# Mutations in a minibinder against a heme-binding protein

The target was a heme-binding protein from a Deltaproteobacteria bacterium.

Target sequence: MSSKSSATHVNPLGGTMQSQLSLGLEEAQRAIAAVFEQAAKDGRAVAVAVVDNHGELIACARMNGAHARVLRHAIRKAHTAAIMGRDTTQFKKDMEAAGRILDDYGDPTLTTLQGGLVVRVDKQIVGAIASGGSPRMRDVEMAKIGLDAMGL

Starting binder sequence: SEDENVDLLFEVLGDEEKAKKFLKLIKKAGVVKATLNPIKKDENGNERRYLVTFEYDAKKGTLKQLSKIDLDANR

Predicted complex (target, then binder):
Amino acid sequence: MSSKSSATHVNPLGGTMQSQLSLGLEEAQRAIAAVFEQAAKDGRAVAVAVVDNHGELIACARMNGAHARVLRHAIRKAHTAAIMGRDTTQFKKDMEAAGRILDDYGDPTLTTLQGGLVVRVDKQIVGAIASGGSPRMRDVEMAKIGLDAMGL
Amino acid sequence: SEDENVDLLFEVLGDEEKAKKFLKLIKKAGVVKATLNPIKKDENGNERRYLVTFEYDAKKGTLKQLSKIDLDANR
């Protein structure tokens, strides 16, 4: 029999403390390394961005040969996925199903470009990742390679 | 020099092995620009977060810090 049954622990001043799990720099470095390793095998130059659970940048990098615009798009895709709580492909679908357009959100940092992937641990959003510089669905596949390398 | 590149990353990352590992990634993958968000402790033990952007010139083999933004300066 456990002696820990039923005890209720509360903050003696009231309230419930909050904590939030988020990606860190080591997860981001592993993801960037894995994406760039695959991009080199593909003979392609790409960019990657990893953001925390608030959509704020943890790390990003751009290979030689990838246009600077590609990195900016990757940052916006990862940011959008984190703050909207869904992959950018799904965000676009949900937005259109609701009869909205991107301008309705009034936030120029948002994008519906595909390739922004939410990163979750136990259903909790801990951040997001995106890649740019690959054709269409390959950006999604590249971001997934980075996500898988995080070791979550 | 490679020692200077490692020292620059060490100043930001605070760990020589992390600095060498990141420099190796930059060189192997042909990275030209990267941004890192290190968390450091100040003299009072408070966490300070920074965004530090680097540029790597593969022809010269030199890493240069382009900017450092203190994310906690206005909090």
């Amino acid at each position: 029999m456990s002696s820990k049954s039923s005890a209720t622990h509360v903050n003696p001043l009231g309230g419930t403390m909050q904590s939030q799990l988020s990606l860190g720099l080591e997860e981001a470095q592993r993801a960037i390394a894995a994406v760039f390793e695959q991009a080199a095998k593909d003979g392609r130059a790409v960019a990657v961005a990893v953001v925390d659970n608030h959509g704020e940048l943890i790390a990003c990098a751009r290979m030689n040969g990838a246009h600077a615009r590609v990195l900016r798009h990757a940052i916006r895709k990862a940011h959008t996925a984190a703050i909207m709580g869904r992959d950018t492909t799904q965000f676009k679908k949900d937005m259109e199903a609701a009869g909205r357009i991107l301008d309705d959100y009034g936030d120029p940092t948002l994008t519906t470009l595909q390739g922004g992937l939410v990163v979750r641990v136990d259903k909790q959003i801990v951040g997001a990742i995106a890649s740019g510089g690959s054709p269409r669905m390959r950006d999604v596949e590249m971001a997934k390679i980075g996500l898988d390398a995080m070791g979550l | 020099s490679e020692d200077e590149n490692v020292d620059l990353l060490f100043e930001v990352l605070g760990d020589e092995e992390k600095a060498k590992k990141f420099l190796k990634l930059i060189k192997k993958a042909g990275v030209v620009k990267a941004t890192l968000n290190p968390i450091k402790k100040d003299e009072n033990g408070n966490e300070r977060r920074y965004l530090v952007t680097f540029e790597y010139d593969a022809k010269k083999g030199t890493l240069k810090q382009l900017s450092k933004i203190d994310l906690d300066a206005n909090r």

All structures and effects on binding were computed, and none has been checked by experiment.

## The Leu22 mutant

This mutant had leucine in place of Phe22, which sat in the binder's second helix against target Gln29. We expected it to bind more weakly than the starting design, which remained the baseline. It could not be placed reliably on the target, perhaps because leucine lacked the broad, flat face that the ring offered Gln29.

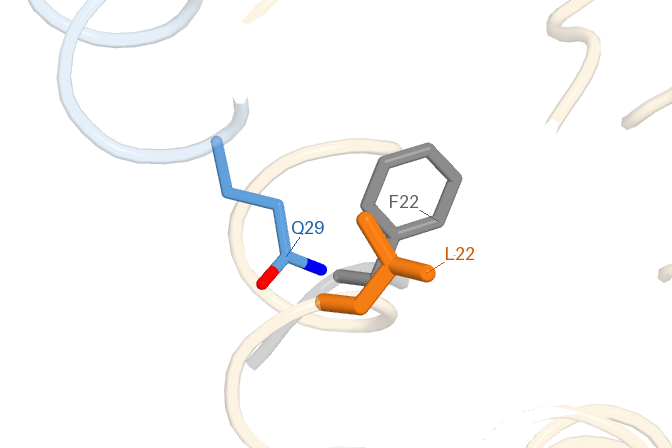
Leucine (orange, new) in place of binder Phe22 (gray, old), with target Gln29 (blue). In every panel, a dashed line is a polar contact in that particular model; only those that persist from model to model count as bonds in the text.

## The Tyr13, Arg18, Ala32 and Trp33 mutant

The binder received tyrosine in place of Leu13, arginine in place of Lys18, alanine in place of Val32 and tryptophan in place of Lys33. In the helices, Leu13 had grazed target Leu25 and Lys18 had formed a salt bridge with target Glu26. In the first strand, Val32 and Lys33 had made backbone hydrogen bonds to target Arg62, with Val32 also resting against target Arg62 and Asn64.

The binder bearing these mutations underperformed the baseline in the predictions. No dependable binding arrangement emerged, and no single mutation could be blamed.

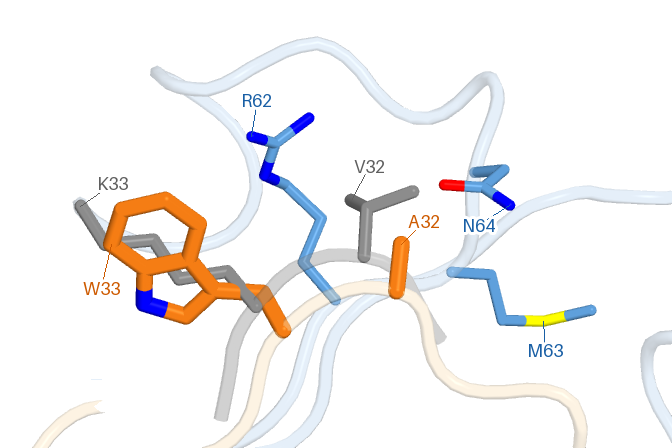
Alanine and tryptophan in place of binder Val32 and Lys33, with target Arg62, Met63 and Asn64.

## The Met22, Asn25, Arg29 and Phe33 mutant

The binder's second helix took methionine in place of Phe22, asparagine in place of Leu25 and arginine in place of Ala29, which had touched target Gln29, Ala33 and Phe36, respectively. Phenylalanine also went in place of Lys33, a backbone partner of target Arg62.

In short, binding was likely worse. The binder's placement was uncertain; polar side chains may have suited the nonpolar Ala33 and Phe36 patch poorly.

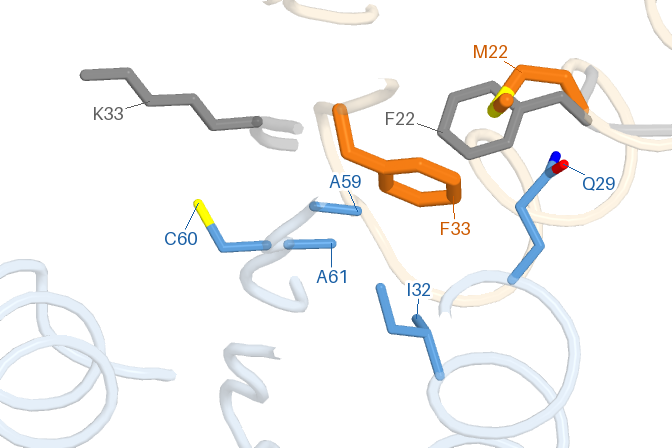
Phenylalanine and methionine in place of binder Lys33 and Phe22, overlaid on the baseline pose, with target Gln29, Ile32 and Ala59 to Ala61.

## The Tyr29 and Leu33 mutant

Here the binder had tyrosine in place of Ala29, beside target Phe36, and leucine in place of Lys33, opposite target Arg62. We expected stronger binding than the baseline's, and both mutations were carried forward.

Tyr29 reached beyond Phe36 to target Glu37 and Ala40, while Leu33 kept the backbone bond. Wider coverage of the target helix was a plausible cause, although the mutations were not tested separately.

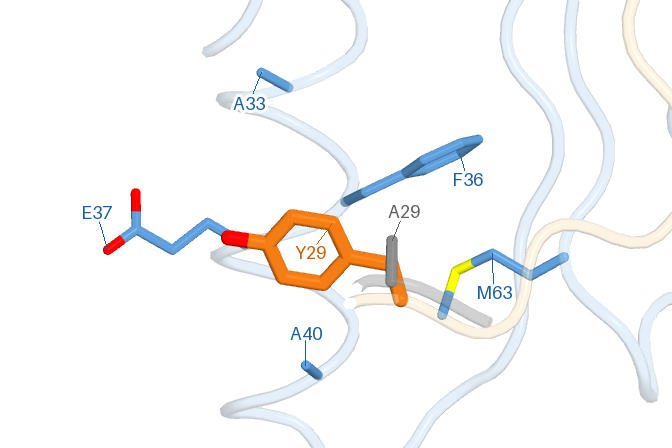
Tyrosine in place of binder Ala29, with target Phe36, Glu37 and Ala40.

## The Asn30 mutant

Asparagine went in place of Gly30, a binder loop residue whose backbone hydrogen-bonded to that of target Asn64. This binder was predicted to outperform the baseline and replaced it. The same bond persisted, so the contacts did not explain the gain, though asparagine may have made the loop less flexible.

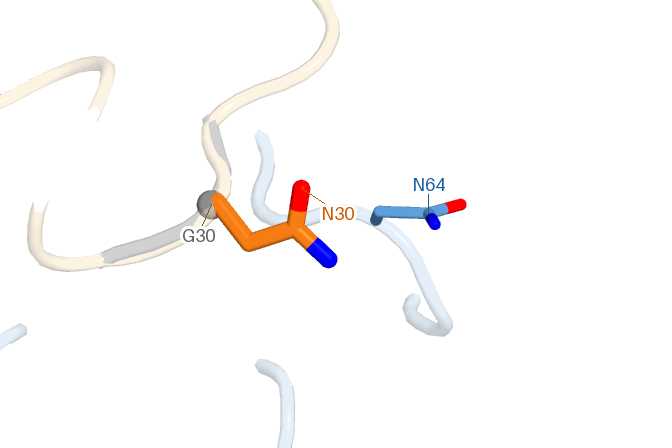
Asparagine in place of binder Gly30, with target Asn64.

## The Ala33 mutant

This mutant carried alanine in place of Leu33, whose backbone paired with target Arg62. The upshot was likely far worse binding, so leucine stayed. Modeling found no convincing pose. Because alanine could make the same backbone bond, the contacts left the loss unexplained.

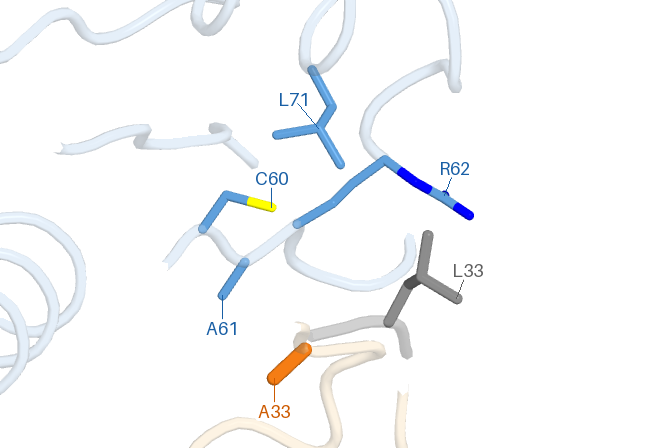
Alanine in place of binder Leu33, with target Cys60, Ala61, Arg62 and Leu71.

## The Gly30 and Ser32 mutant

Glycine returned in place of Asn30, the backbone partner of target Asn64, and serine went in place of Val32, which had bonded to target Arg62 and leaned on both residues. We expected weaker binding than the baseline's.

The backbone bonds survived. Ser32 traded packing against Arg62 for a hydrogen bond to its backbone, and binder Leu33 now lay against Arg62. Undoing the earlier gain at position 30 could have explained the loss by itself, leaving serine's effect unclear.

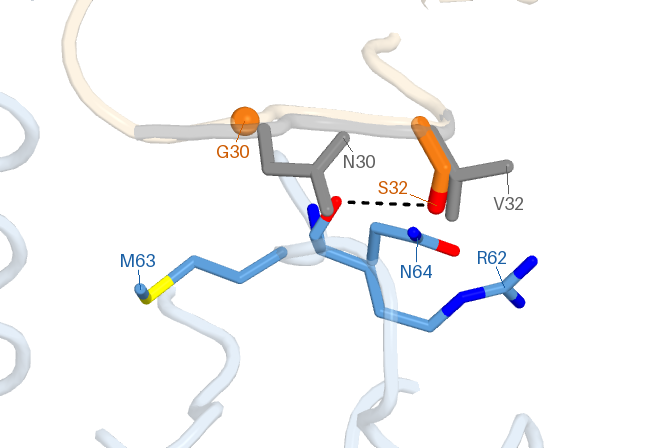
Serine and glycine in place of binder Val32 and Asn30, with target Arg62, Met63 and Asn64.

## The Phe33 and Gln37 mutant

The binder took phenylalanine in place of Leu33, opposite target Arg62, and glutamine in place of Asn37. From the loop after the first strand, Asn37 had hydrogen-bonded to the backbones of target Leu57 and Ile58 and nestled against Ile58.

This binder fell far below the baseline in the predictions. It had no well-defined pose, and either larger side chain might have disturbed the strand pairing.

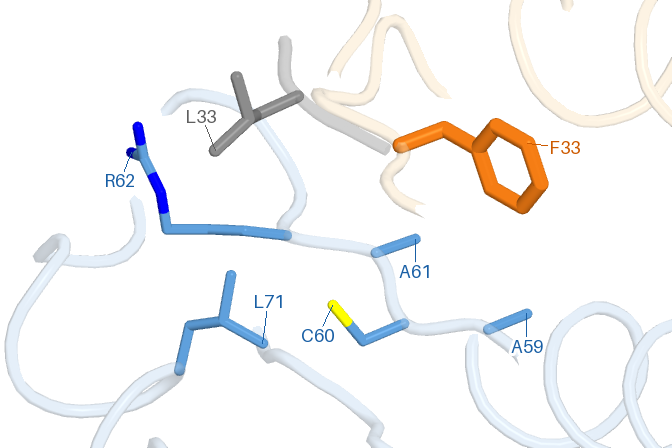
Phenylalanine in place of binder Leu33, with target Ala59 to Arg62 and Leu71.

## The Phe29 mutant

Phenylalanine went in place of Tyr29, which had covered target Phe36, Glu37 and Ala40. In brief, binding was likely unchanged, and tyrosine was retained. Phe29 still met Phe36 and Glu37 but not Ala40, while binder Lys28 gained a salt bridge to target Glu37. The hydroxyl therefore seemed dispensable.

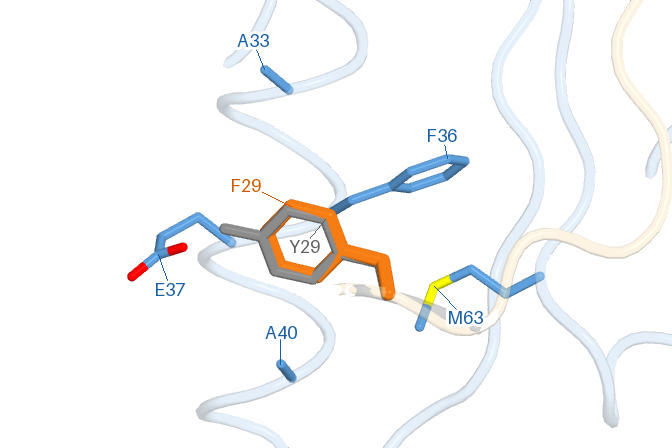
Phenylalanine in place of binder Tyr29, with target Phe36, Glu37 and Ala40.

## The Ala36 mutant

This mutant had alanine in place of Leu36, a first-strand residue that only brushed target Leu25, Ile58 and Ala59 in the baseline. We expected far weaker binding. The binder no longer settled reliably on the target. Such light contacts hardly explained this, although leucine may also have supported the binder's own fold.

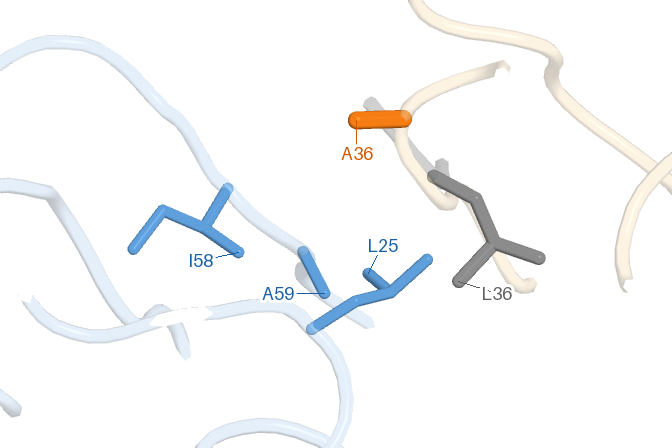
Alanine in place of binder Leu36, overlaid on the baseline pose, with target Leu25, Ile58 and Ala59.

## The Phe13 and Val34 mutant

The binder received phenylalanine in place of Leu13, which skimmed target Leu25 from the first helix, and valine in place of Ala34, which met target Ala61 from the first strand. It outperformed the baseline in the predictions, and both mutations were kept.

Binder Phe13 and Leu36 now packed against target Leu25, while Val34 held the Ala61 contact. Together, the larger nonpolar side chains probably filled the interface more snugly.

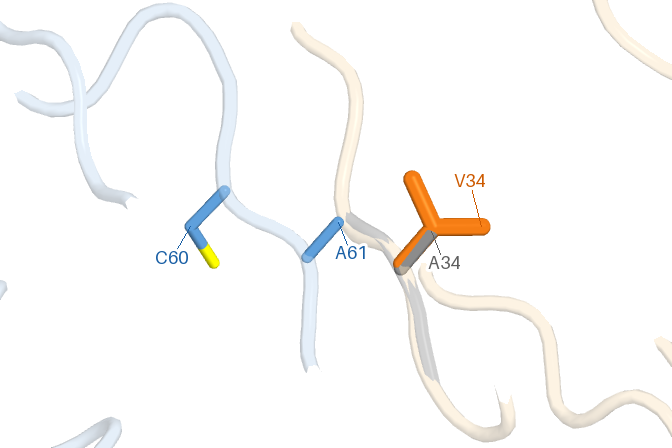
Valine in place of binder Ala34, with target Cys60 and Ala61.

## The Ala21, Val35, Gln47 and Glu51 mutant

This mutant combined alanine in place of Lys21, valine in place of Thr35, glutamine in place of Glu47 and glutamate in place of Leu51. Lys21 had grazed target Gln29, while Thr35 had touched target Leu57 and paired with the backbone of target Cys60. In the binder's third strand, Leu51 had rested on Leu57 and Glu47 had made no lasting contact.

The short version was likely far better binding, and this became the baseline. Val35 kept threonine's contacts and added packing against Cys60. Ala21 and Glu51 touched the target only lightly, and Gln47 still had no steady partner. Binder Phe13 and Asn37 gained packing against target Gln29 and Leu57, respectively, while Val34 lost target Ala61. Exchanging threonine's hydroxyl for a methyl plausibly suited the nonpolar Leu57 and Cys60 surface, but that mutation was not isolated.

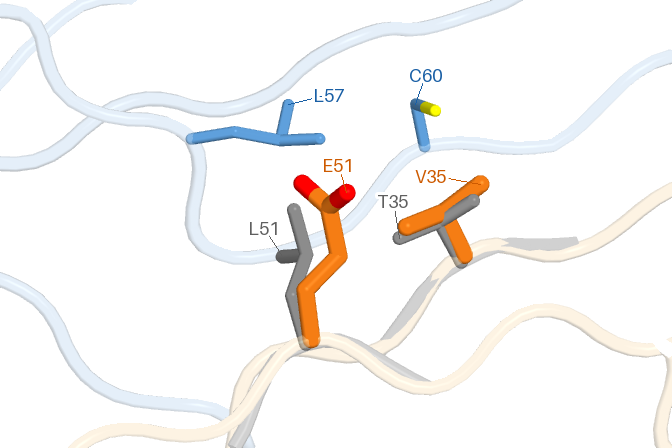
Valine and glutamate in place of binder Thr35 and Leu51, with target Leu57 and Cys60.

## The Asp37 mutant

Aspartate went in place of Asn37, which had packed against target Leu57 and Ile58 and hydrogen-bonded to both backbones. We expected binding to be far weaker than the baseline's.

Asp37 made no stable contact, and binder Phe13 and Val32 lost packing, although Val31 gained target Met63 and Val34 gained target Cys60. Aspartate's side chain cannot donate a hydrogen bond as asparagine's can, and its charge was probably unwelcome near backbone carbonyls.

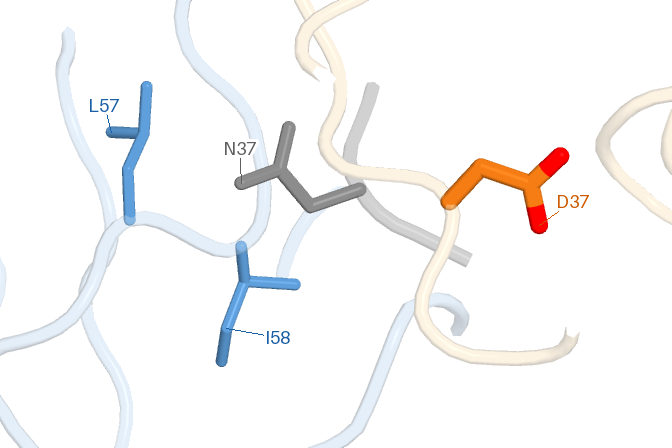
Aspartate in place of binder Asn37, with target Leu57 and Ile58.

## The Gln18 and Ile35 mutant

The binder took glutamine in place of Lys18, the salt-bridge partner of target Glu26, and isoleucine in place of Val35, beside target Leu57 and Cys60. It was predicted to perform like the baseline and was not adopted.

Gln18 lay against Glu26 and hydrogen-bonded to target Gln29, possibly offsetting the lost salt bridge. Ile35, also nonpolar and beta-branched, reproduced valine's contacts.

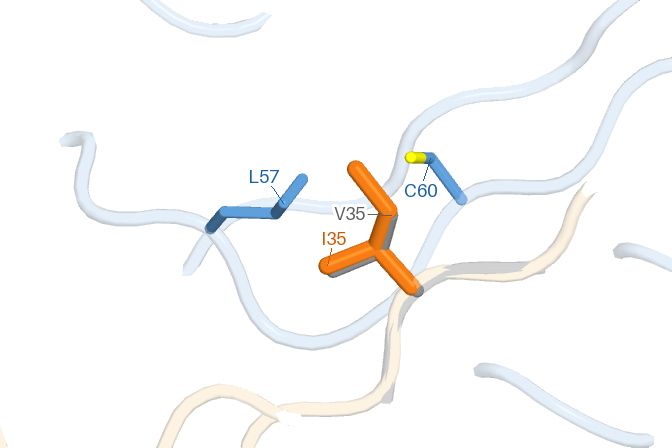
Isoleucine in place of binder Val35, with target Leu57 and Cys60.

## The Phe35 mutant

This mutant had phenylalanine in place of Val35, which had touched target Leu57 and Cys60 and bonded to the latter's backbone. In short, binding was likely far worse. Phe35 lost those contacts and merely skimmed target Ile58 and Ala59, while binder Asn37 stopped packing against Leu57. The ring was probably too bulky to let the strands pair closely there.

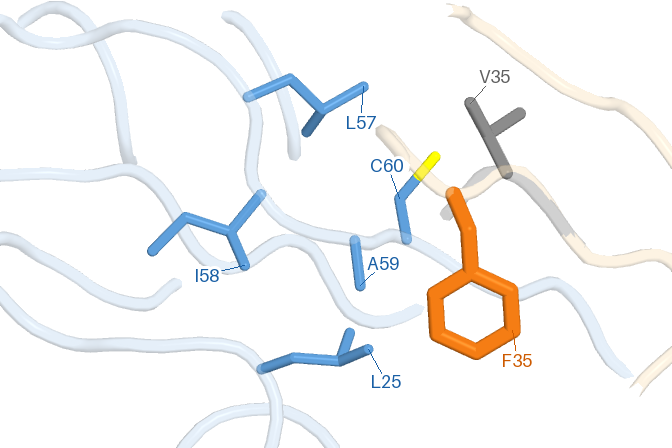
Phenylalanine in place of binder Val35, with target Leu25 and Leu57 to Cys60.

## The Met22, Phe25, Val33 and Asp38 mutant

The mutations were methionine in place of Phe22, phenylalanine in place of Leu25, valine in place of Leu33 and aspartate in place of Pro38. Binder Phe22 had met target Gln29, and binder Leu25 had covered target Ile32, Ala33 and Phe36. Leu33 had paired with target Arg62, while loop residue Pro38 had brushed target Leu25.

We expected far weaker binding than the baseline's. Asp38 had no steady contact, but the other three positions kept theirs, and Val33 and Val34 added packing against target Arg62 and Ala61, respectively. The contacts did not account for so large a drop.

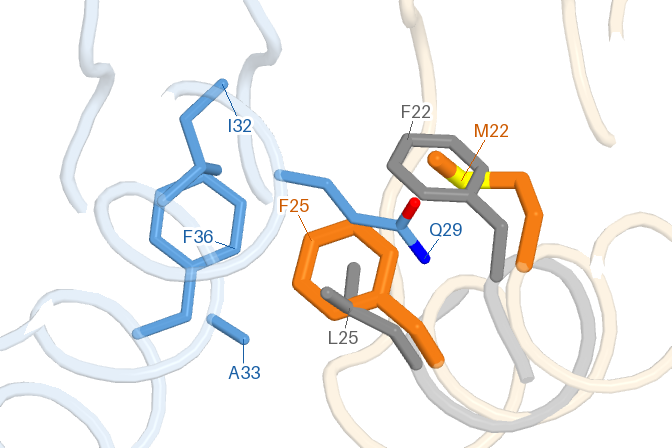
Phenylalanine and methionine in place of binder Leu25 and Phe22, with target Gln29, Ile32, Ala33 and Phe36.

## The Glu18, Gln30, Phe35 and Asp36 mutant

The binder carried glutamate in place of Lys18, glutamine in place of Asn30, phenylalanine in place of Val35 and aspartate in place of Leu36. Their target partners had been, in order, Glu26, Asn64, Leu57 with Cys60, and Leu25.

This binder greatly underperformed the baseline in the predictions. No trustworthy pose was found. Phe35 had already been unfavorable alone, while Glu18 may have repelled target Glu26 and Asp36 may have put a charge in nonpolar surroundings.

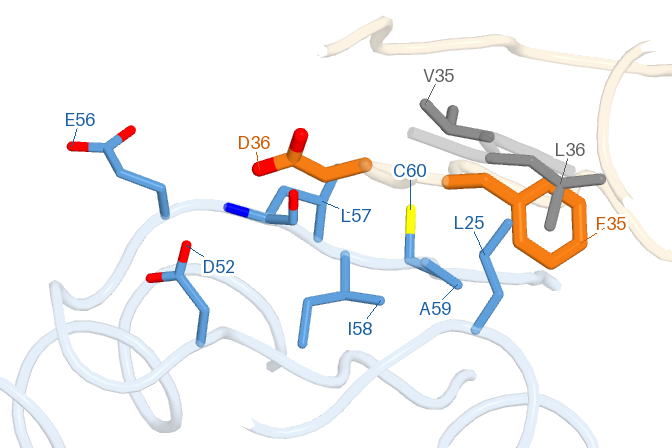
Phenylalanine and aspartate in place of binder Val35 and Leu36, overlaid on the baseline pose, with target Leu25 and Glu56 to Cys60.

## The Phe29, Ser33, Gln37 and Val38 mutant

This mutant had phenylalanine in place of Tyr29, serine in place of Leu33, glutamine in place of Asn37 and valine in place of Pro38. Tyr29 had covered target Phe36, Glu37 and Ala40, Leu33 had paired with target Arg62, Asn37 had held target Leu57 and Ile58, and Pro38 had grazed target Leu25.

The upshot was likely worse binding. Phe29 kept its contacts, Gln37 kept its hydrogen bonds but lost packing against Leu57, and Val38 had no lasting partner. Binder Ser33 and Leu36 gained packing against target Arg62 and Ala59, and Lys28 formed a salt bridge with target Glu37. Since Phe29 alone had appeared neutral, the cost probably lay among the other mutations.

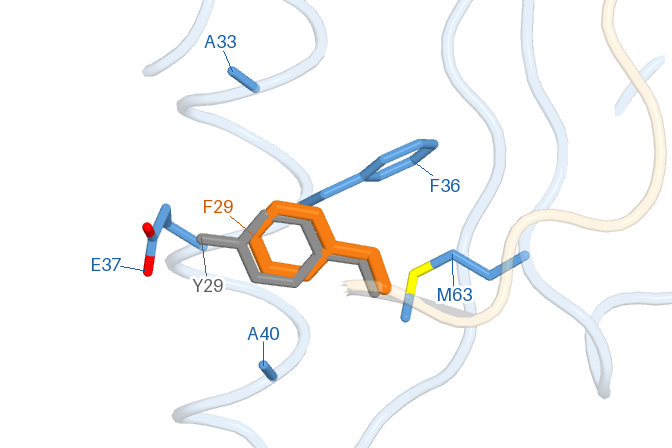
Phenylalanine in place of binder Tyr29, with target Phe36, Glu37 and Ala40.

## The Ile25 and Tyr31 mutant

The binder took isoleucine in place of Leu25, which had spanned target Ile32, Ala33 and Phe36, and tyrosine in place of Val31, a loop residue against Phe36. We expected far weaker binding than the baseline's.

Ile25 retained only Ala33, while Tyr31 reached target Ile32, Phe36 and Ala61. The ring may have crowded the binder's helix, or beta-branched isoleucine may have fitted that helix poorly.

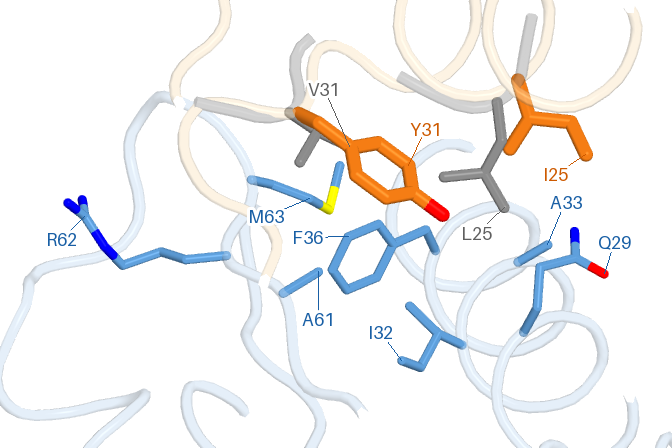
Tyrosine and isoleucine in place of binder Val31 and Leu25, with target Ile32, Ala33, Phe36 and Ala61.

## The final design

The best design carried Phe13, Ala21, Tyr29, Asn30, Leu33, Val34, Val35, Gln47 and Glu51. It had a confidently modeled interface and was predicted to bind far better than the starting binder.

Final binder sequence: SEDENVDLLFEVFGDEEKAKAFLKLIKKYNVVLVVLNPIKKDENGNQRRYEVTFEYDAKKGTLKQLSKIDLDANR

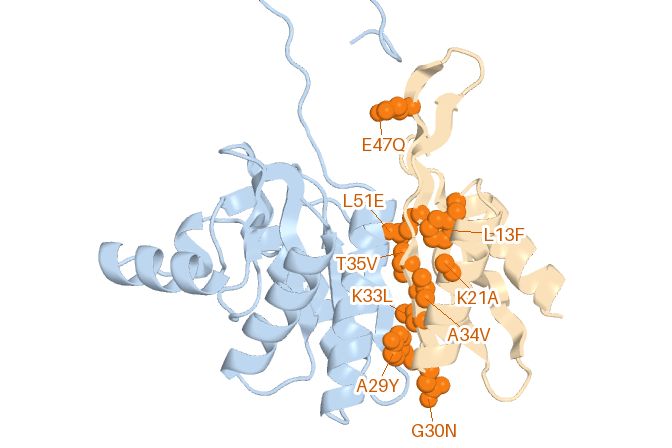
The final complex, with the target pale blue, the binder pale orange and side chains that differ from the start as orange spheres.

## What the predictions favored

The predictions favored a binder strand paired along the target's strand, with backbone hydrogen bonds from binder positions 30, 32, 33, 35 and 37 to target Asn64, Arg62, Cys60 and Ile58. Side chains still mattered along this stretch: the preferred ones were asparagine at 30 and 37, leucine at 33 and 36, and valine or isoleucine at 35.

Against the target helix, they favored a largely nonpolar binder face of Phe22, Leu25, Val31 and an aromatic ring at 29, with Phe13 and Val34 helping as a pair. Lysine at 18 complemented target Glu26, and glutamine there appeared tolerable.

The clearest things to avoid were alanine at 33 or 36, phenylalanine at 35, aspartate at 37 and, less severely, leucine at 22. Aromatic residues at 31 or 33 and replacements for binder Leu25 also fared poorly in the predictions, but were tried only alongside other mutations.